# Mutating a helical minibinder against a bacterial ester cyclase

Target, a bacterial ester cyclase: MAAQDHVHIVREVFAAWNAHDAEGFLKRLDTKTVWESDVFPAPFAGHEGARQFFKLYVAAFPDLHLDIEQILAAGDSHVLVRWRSTGTHLGPLGAAPATGRKAINHGCTVAEVRQGRVTHAWVYFDNAHMLRQLGLLPAA

Starting minibinder, 67 residues: SESDEKYIKELEESAAKYFKIAEDILEKSKDEKDPEKREEARQKAQHARFLALTALKEAEKARRRMQ

Computed backbone of the complex, before any changes:
């Protein structure tokens, strides 16, 4: 699969996030996909894990929107995305009740794509910066 | 400084609060028979622990800036 096809797959993943469409998101993922971030001690494995990760943020931010700032094919199997998210904390974020506050964050996702499906994603963002905007951590 | 020490203490108090929230969720879910509800509680407790760990990482960063 050509590098531009991998970029297209990953763009479709972001489109599913922006549509808040969990099934559309899962369609683009290998059944053994792994989604992880440094803010969690364990990765989210398979479609069930990926659904949990997706649901956590879409439930918390019903107006979640991700802008792709830069998207690049890397090597034969990876795509790098620099993104900006906006959302209003109107639902629970896991154990944290809704605060009504807005958050704007920047992050990076590295996605591995094989046979037209995402097999691994590493999601990086400043969780403390998000939580401070929401009033869930003290500010300096 | 005194202001930096206060900030670090507030972060550690936030971490303790979130760890306790995680423990309380797991305790309340001990006898939950619905496997879907039990898994939801586990995920919420895990997220509360992630909030606590985030606060502790921020406290560590603040301590490094004081050195």
């Amino acid at each position: 699969m050509a590098a531009q096809d991998h970029v297209h797959i990953v763009r479709e993943v972001f489109a599913a996030w922006n549509a808040h469409d969990a099934e559309g998101f899962l369609k683009r993922l290998d059944t053994k996909t792994v989604w992880e971030s440094d803010v969690f001690p364990a990765p989210f494995a398979g479609h069930e894990g990926a659904r949990q990760f997706f649901k956590l943020y879409v439930a918390a931010f019903p107006d979640l929107h991700l802008d792709i700032e830069q998207i690049l094919a890397a090597g034969d199997s990876h795509v790098l995305v620099r993104w900006r998210s906006t959302g209003t904390h109107l639902g629970p974020l896991g154990a944290a009740p809704a605060t009504g506050r807005k958050a704007i964050n920047h992050g990076c996702t590295v996605a591995e794509v094989r046979q037209g499906r995402v097999t691994h994603a590493w999601v990086y963002f400043d969780n403390a910066h998000m939580l401070r905007q929401l009033g869930l951590l003290p500010a300096a | 400084s005194e202001s930096d020490e206060k900030y670090i203490k507030e972060l550690e108090e936030s971490a303790a609060k979130y760890f306790k929230i995680a423990e309380d969720i797991l305790e309340k879910s001990k006898d939950e028979k619905d496997p879907e509800k039990r898994e939801e509680a586990r995920q919420k407790a895990q997220h509360a622990r992630f909030l606590a760990l985030t606060a502790l990482k921020e406290a560590e960063k603040a301590r490094r800036r004081m050195q």

The target site combined hydrophobic loop residues (Val39, Phe40, Leu93 and Leu136 to Pro138) with helical surfaces bearing Gln52, Leu56 and Asn127 to Arg132. The binder's first helix met the target's C-terminal tail, and its second lay across the rest of the site.

All structures and changes in binding were computed, not measured. Each variant was made from the template, meaning the best design so far, and every mutation was in the binder.

## p.Glu10Met/p.Lys57His

Binder Glu10 rested against target Pro138, while Lys57 hydrogen-bonded to the backbone of target Asp38. Applied to the template, p.Glu10Met/p.Lys57His strongly disfavored predicted binding. The variant could not be placed reliably on the target, and neither mutation could be singled out.

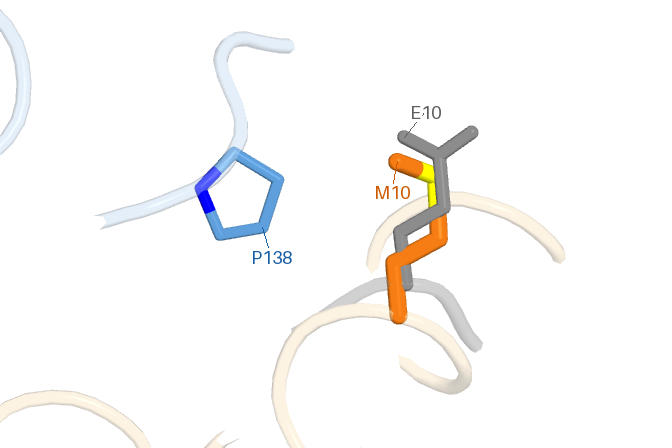
The p.Glu10Met mutation near target Pro138, with the old side chain gray, the new one orange and the target blue. Each close-up shows one of several predicted models, with close polar atoms joined by dashes; the text counts only contacts that most of the models share.

## p.Ala55Val

Binder Ala55 only grazed target Leu137. For the p.Ala55Val variant, predicted affinity fell sharply. No dependable complex emerged, perhaps because β-branched valine crowded this position or suited the helix less well than alanine.

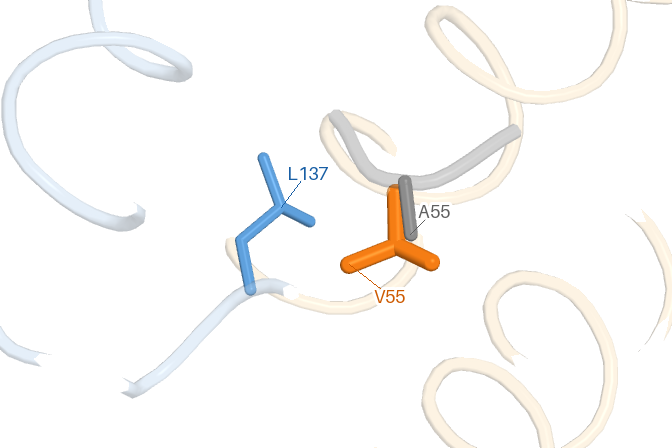
Mutation p.Ala55Val beside target Leu137.

## p.Thr54His

Binder Thr54 hydrogen-bonded to target Asn127 and nestled against Ala128 and Leu131. The p.Thr54His mutation amounted to a large downgrade in predicted binding. Its contacts were uncertain, but an imidazole ring was probably too bulky for threonine's niche.

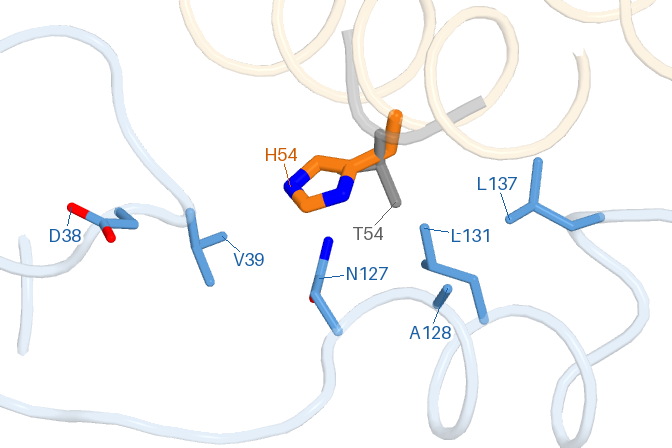
Mutation p.Thr54His among target Asn127, Ala128 and Leu131.

## p.Tyr7Arg

Binder Tyr7 hydrogen-bonded to target Arg132 and lay against Ala139 and Ala140. Once p.Tyr7Arg was introduced, the modelled interaction weakened greatly. No clear binding mode remained; plausibly, arginine sacrificed the ring's packing while repelling target Arg132.

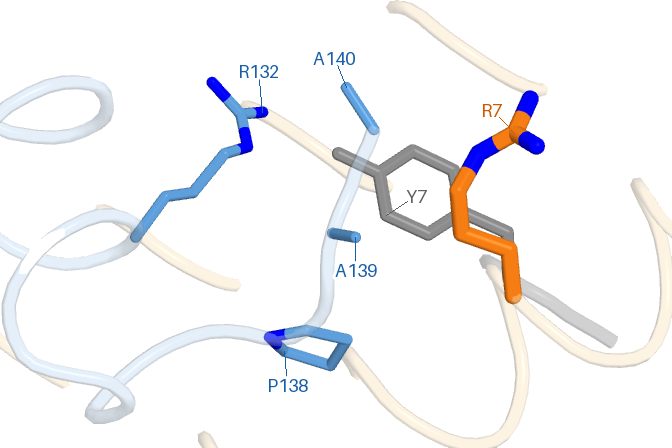
Mutation p.Tyr7Arg near target Arg132, Ala139 and Ala140.

## p.Leu51Phe/p.Glu58Arg

Binder Leu51 touched target Leu131, while Glu58 formed a salt bridge with target Arg132, contacted Ala128 and lay near Asp126. For p.Leu51Phe/p.Glu58Arg, the computed verdict was strongly unfavorable. The binder's placement became doubtful. Charge reversal beside target Arg132 was a possible cause, although this pair alone could not establish it.

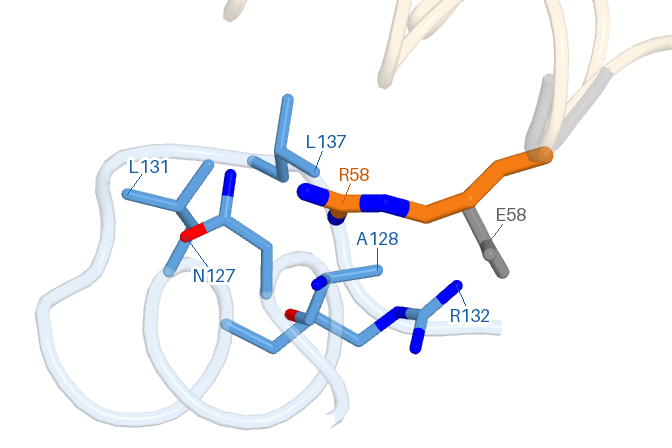
Mutation p.Glu58Arg, superimposed on the template's pose, near target Ala128 and Arg132.

## p.Tyr18Met/p.Glu39Trp

Binder Tyr18 hydrogen-bonded to the backbone of target Leu136, and Glu39 to target Gln52. The p.Tyr18Met/p.Glu39Trp variant's predicted grip was far looser than before. No trustworthy arrangement was found, possibly reflecting the loss of either or both bonds.

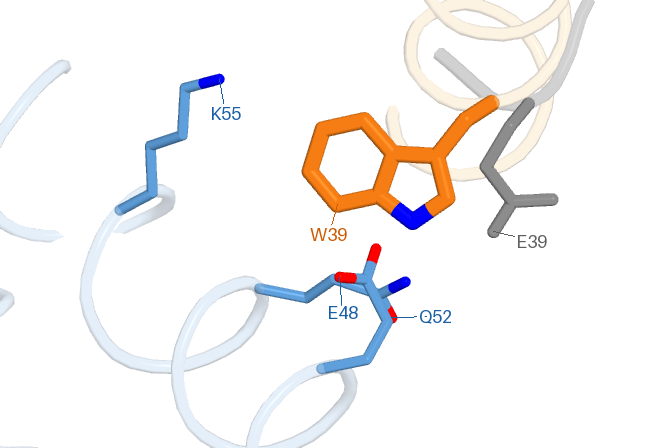
Mutation p.Glu39Trp near target Glu48, Gln52 and Lys55.

## p.Leu51Tyr/p.Ala55Val

Binder Leu51 met target Leu131, and Ala55 brushed target Leu137. Applied to the template, p.Leu51Tyr/p.Ala55Val heavily disfavored modelled binding. The interface was unresolved. Because p.Ala55Val had been very damaging alone, tyrosine could not be judged separately.

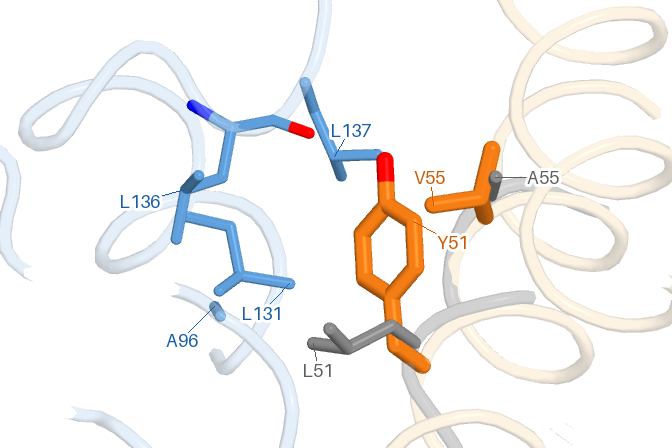
Mutations p.Leu51Tyr/p.Ala55Val, superimposed on the template's pose, near target Leu131 and Leu137.

## p.Glu58Gln

Binder Glu58 paired with target Arg132 despite the like charge of nearby Asp126. For the p.Glu58Gln variant, expected affinity fell. Its geometry was uncertain, but glutamine keeps glutamate's size without its charge, suggesting that the attraction had outweighed the repulsion.

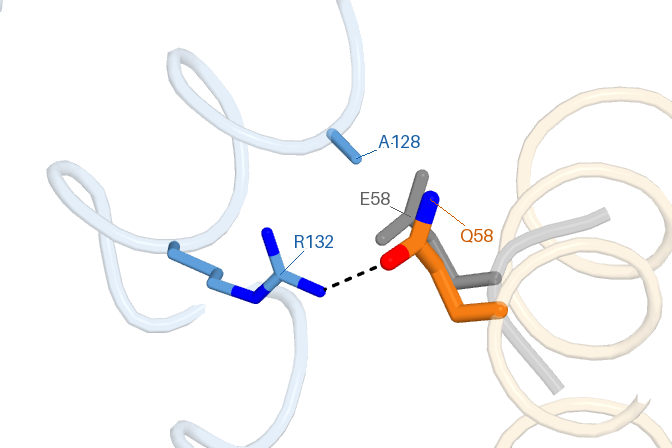
Mutation p.Glu58Gln beside target Ala128 and Arg132.

## p.Leu51Phe

Binder Leu51 leaned on target Leu131. By itself, p.Leu51Phe was an upgrade to predicted binding, and the variant became the template. Phenylalanine kept that contact and reached target Leu93 and Ala96, probably one way of fitting this hydrophobic patch better. The earlier loss with p.Leu51Phe/p.Glu58Arg therefore pointed to the arginine.

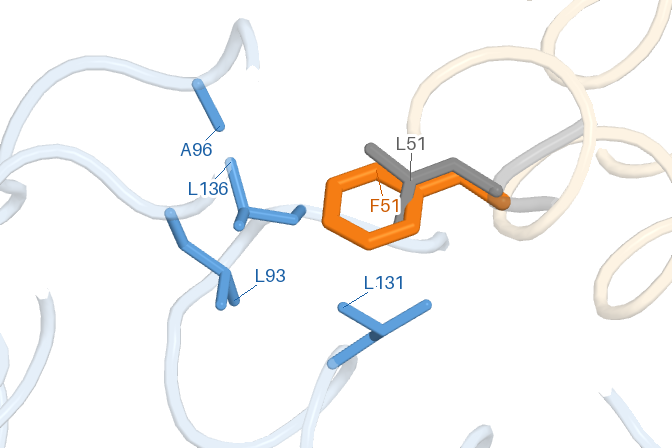
Mutation p.Leu51Phe among target Leu93, Ala96 and Leu131.

## p.Lys57Arg

In this template, binder Lys57 had no consistent target partner. Once p.Lys57Arg was introduced, the computed interaction persisted essentially unaltered, and the template was kept. Arginine merely skimmed target Asp38, apparently too lightly to matter.

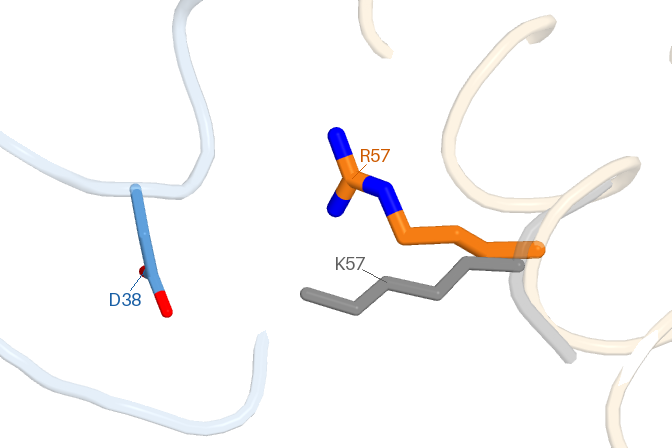
Mutation p.Lys57Arg near target Asp38.

## p.Glu58Lys

Binder Glu58 still touched target Ala128 and bridged to Arg132. For p.Glu58Lys, the predicted verdict was highly unfavorable. No credible complex formed in the model. Lysine, like arginine, fared worse than neutral glutamine, consistent with repulsion by target Arg132.

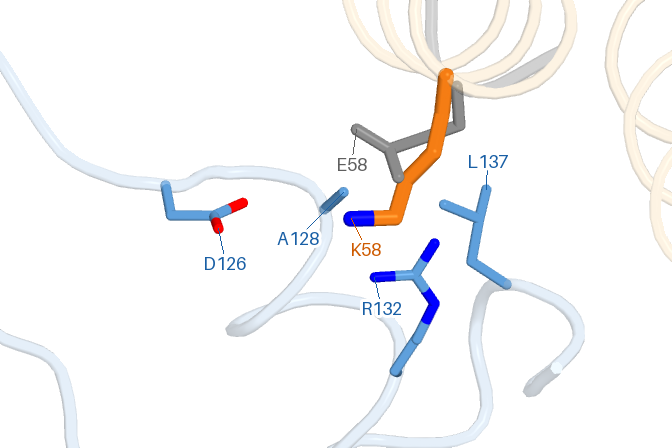
Mutation p.Glu58Lys, superimposed on the template's pose, near target Asp126 and Arg132.

## p.Ser14Pro/p.Lys44Arg

Binder Ser14 lightly contacted target Leu136 to Pro138, as Lys44 did target Gly94 and Ala95. The p.Ser14Pro/p.Lys44Arg variant's modelled grip was much looser. Its position on the target was undetermined. Proline lacks a backbone amide hydrogen and may have disrupted the first helix, though its effect was not isolated.

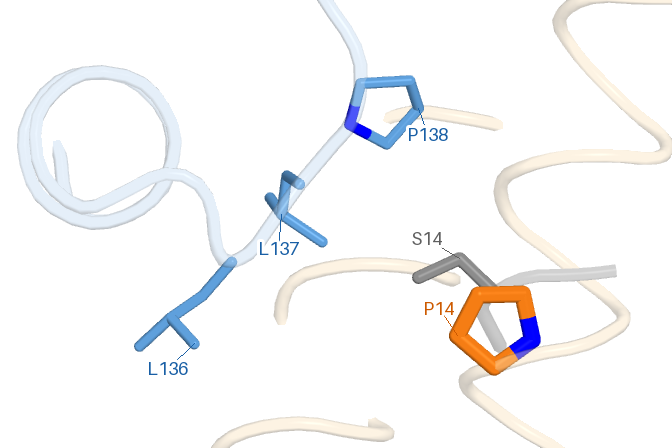
Mutation p.Ser14Pro beside target Leu136, Leu137 and Pro138.

## p.His47Thr

Binder His47 sat against target Phe40, Leu56 and Gly94. Applied to the template, p.His47Thr favored predicted binding and was carried forward. Threonine retained only target Gly94, so the contacts did not explain the gain.

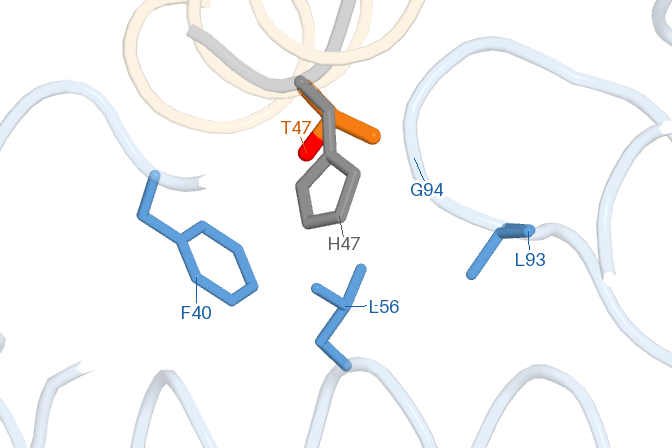
Mutation p.His47Thr among target Phe40, Leu56 and Gly94.

## p.Lys57Arg, revisited

Binder Lys57 now just reached target Asp38. For the p.Lys57Arg variant, computed affinity stayed about level, and lysine was retained. Arginine settled against target Val39, but the two long, positive side chains seemed interchangeable.

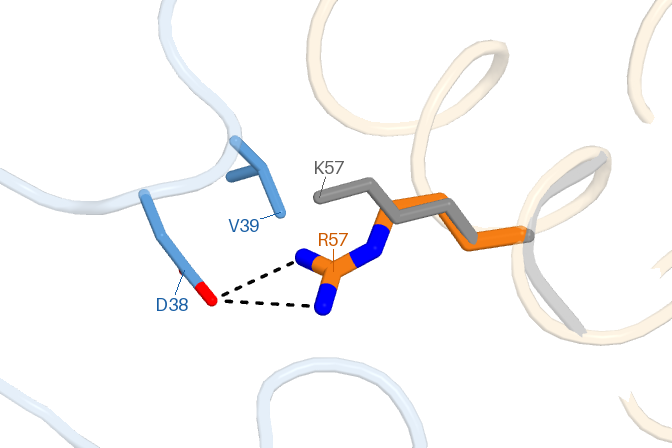
Mutation p.Lys57Arg beside target Asp38 and Val39.

## p.Glu23Asp

Binder Glu23 made no lasting contact with the target. The p.Glu23Asp mutation was roughly neutral for predicted binding and was not adopted. Aspartate also stayed clear of the target and preserved the charge, which probably explained the result.

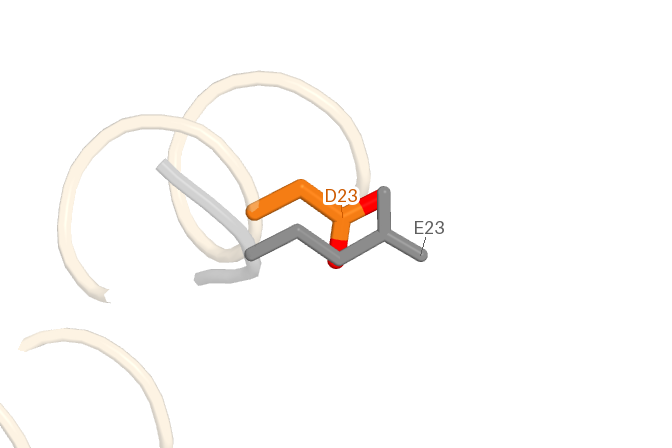
Mutation p.Glu23Asp, with no target residue close enough to show.

## p.Ile21Leu/p.Phe51Pro

Binder Ile21 grazed target Ala95, while Phe51 contacted target Leu93, Ala96, Leu131 and Leu136. Once p.Ile21Leu/p.Phe51Pro was introduced, the predicted interaction strengthened, and both mutations entered the template.

Leu21 still only grazed target Ala95, and Pro51 kept just target Ala96. Elsewhere, binder Leu11, Tyr18 and Ile25 gained packing against target Leu137, Leu136 and Ala95, respectively. Binder Lys44 and Thr47 lost their packing with target Gly94, and Thr54 its hydrogen bond to target Asn127. The binder may have resettled with its first helix closer to the target, but neither mutation could be credited alone.

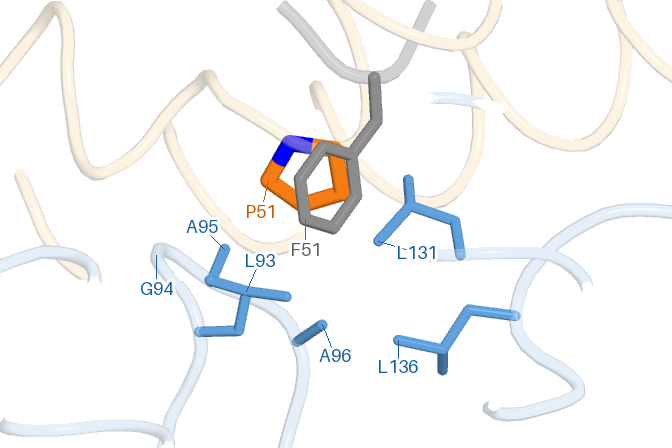
Mutation p.Phe51Pro among target Leu93, Ala96 and Leu131.

## p.Ser14Ala/p.Gln46Pro

Binder Ser14 skirted target Leu136 to Pro138. Gln46 lay against target Phe40, Pro41, Ala42 and Phe44, hydrogen-bonding to the Ala42 backbone. The p.Ser14Ala/p.Gln46Pro variant's predicted grip was tighter than before, and it became the template.

Ala14 brushed target Leu137, and Pro46 met target Gln52. Binder Arg42 gained a salt bridge to target Glu48, and Thr47 gained contact with target Phe40. Meanwhile, binder Glu40 left the like-charged target Glu48, and Lys44 left target Gln52. Better charge pairing may have helped, as may alanine's preference for helices, but the two mutations were not separated.

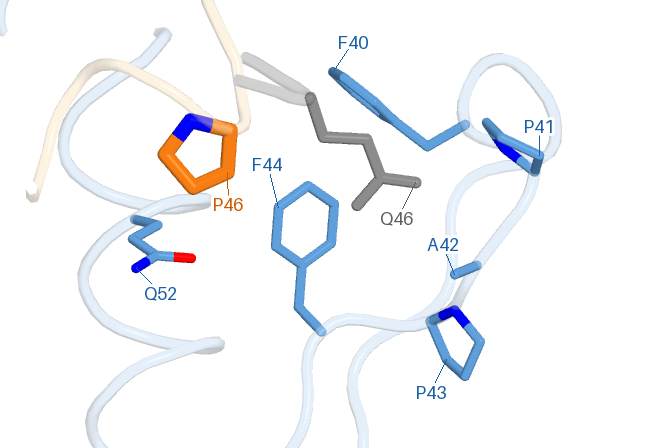
Mutation p.Gln46Pro near target Phe40, Phe44 and Gln52.

## The resulting design

The last template was the best overall, with far better predicted binding than the start and a confidently modelled interface. Relative to the starting sequence, it carried p.Ser14Ala/p.Ile21Leu/p.Gln46Pro/p.His47Thr/p.Leu51Pro.

Final minibinder: SESDEKYIKELEEAAAKYFKLAEDILEKSKDEKDPEKREEARQKAPTARFPALTALKEAEKARRRMQ

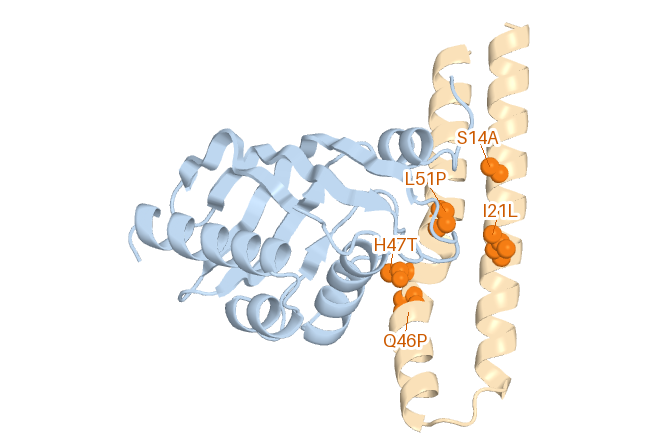
The final complex, with the target pale blue, the binder pale orange and side chains that differ from the start as orange spheres.

## What this target wants from a binder

The predictions favored two binder partners for target Arg132: a hydrogen-bonding tyrosine at position 7 and a negatively charged glutamate at 58. They also favored compact side chains at 54 and 55, with threonine against target Asn127, Ala128 and Leu131 and alanine alongside it.

Hydrophobic packing carried much of the remaining modelled interface. Binder Leu11 and Tyr18 lined the target's tail, while Phe50 lay among target Val39, Phe40, Leu56, Tyr57, Leu93 and Met130, although Leu11 and Phe50 were never varied. Threonine was preferred to histidine at 47. Position 51 suited nonpolar rings without requiring bulk, and a positive side chain at 42 complemented target Glu48. Positions 23 and 57 tolerated conservative mutations.

The predictions argued against positive charge at 7 or 58, neutralizing 58, and larger residues at 54 or 55. Proline depended on context: it appeared in favored pairs at 46 and 51, but in a strongly disfavored pair at 14.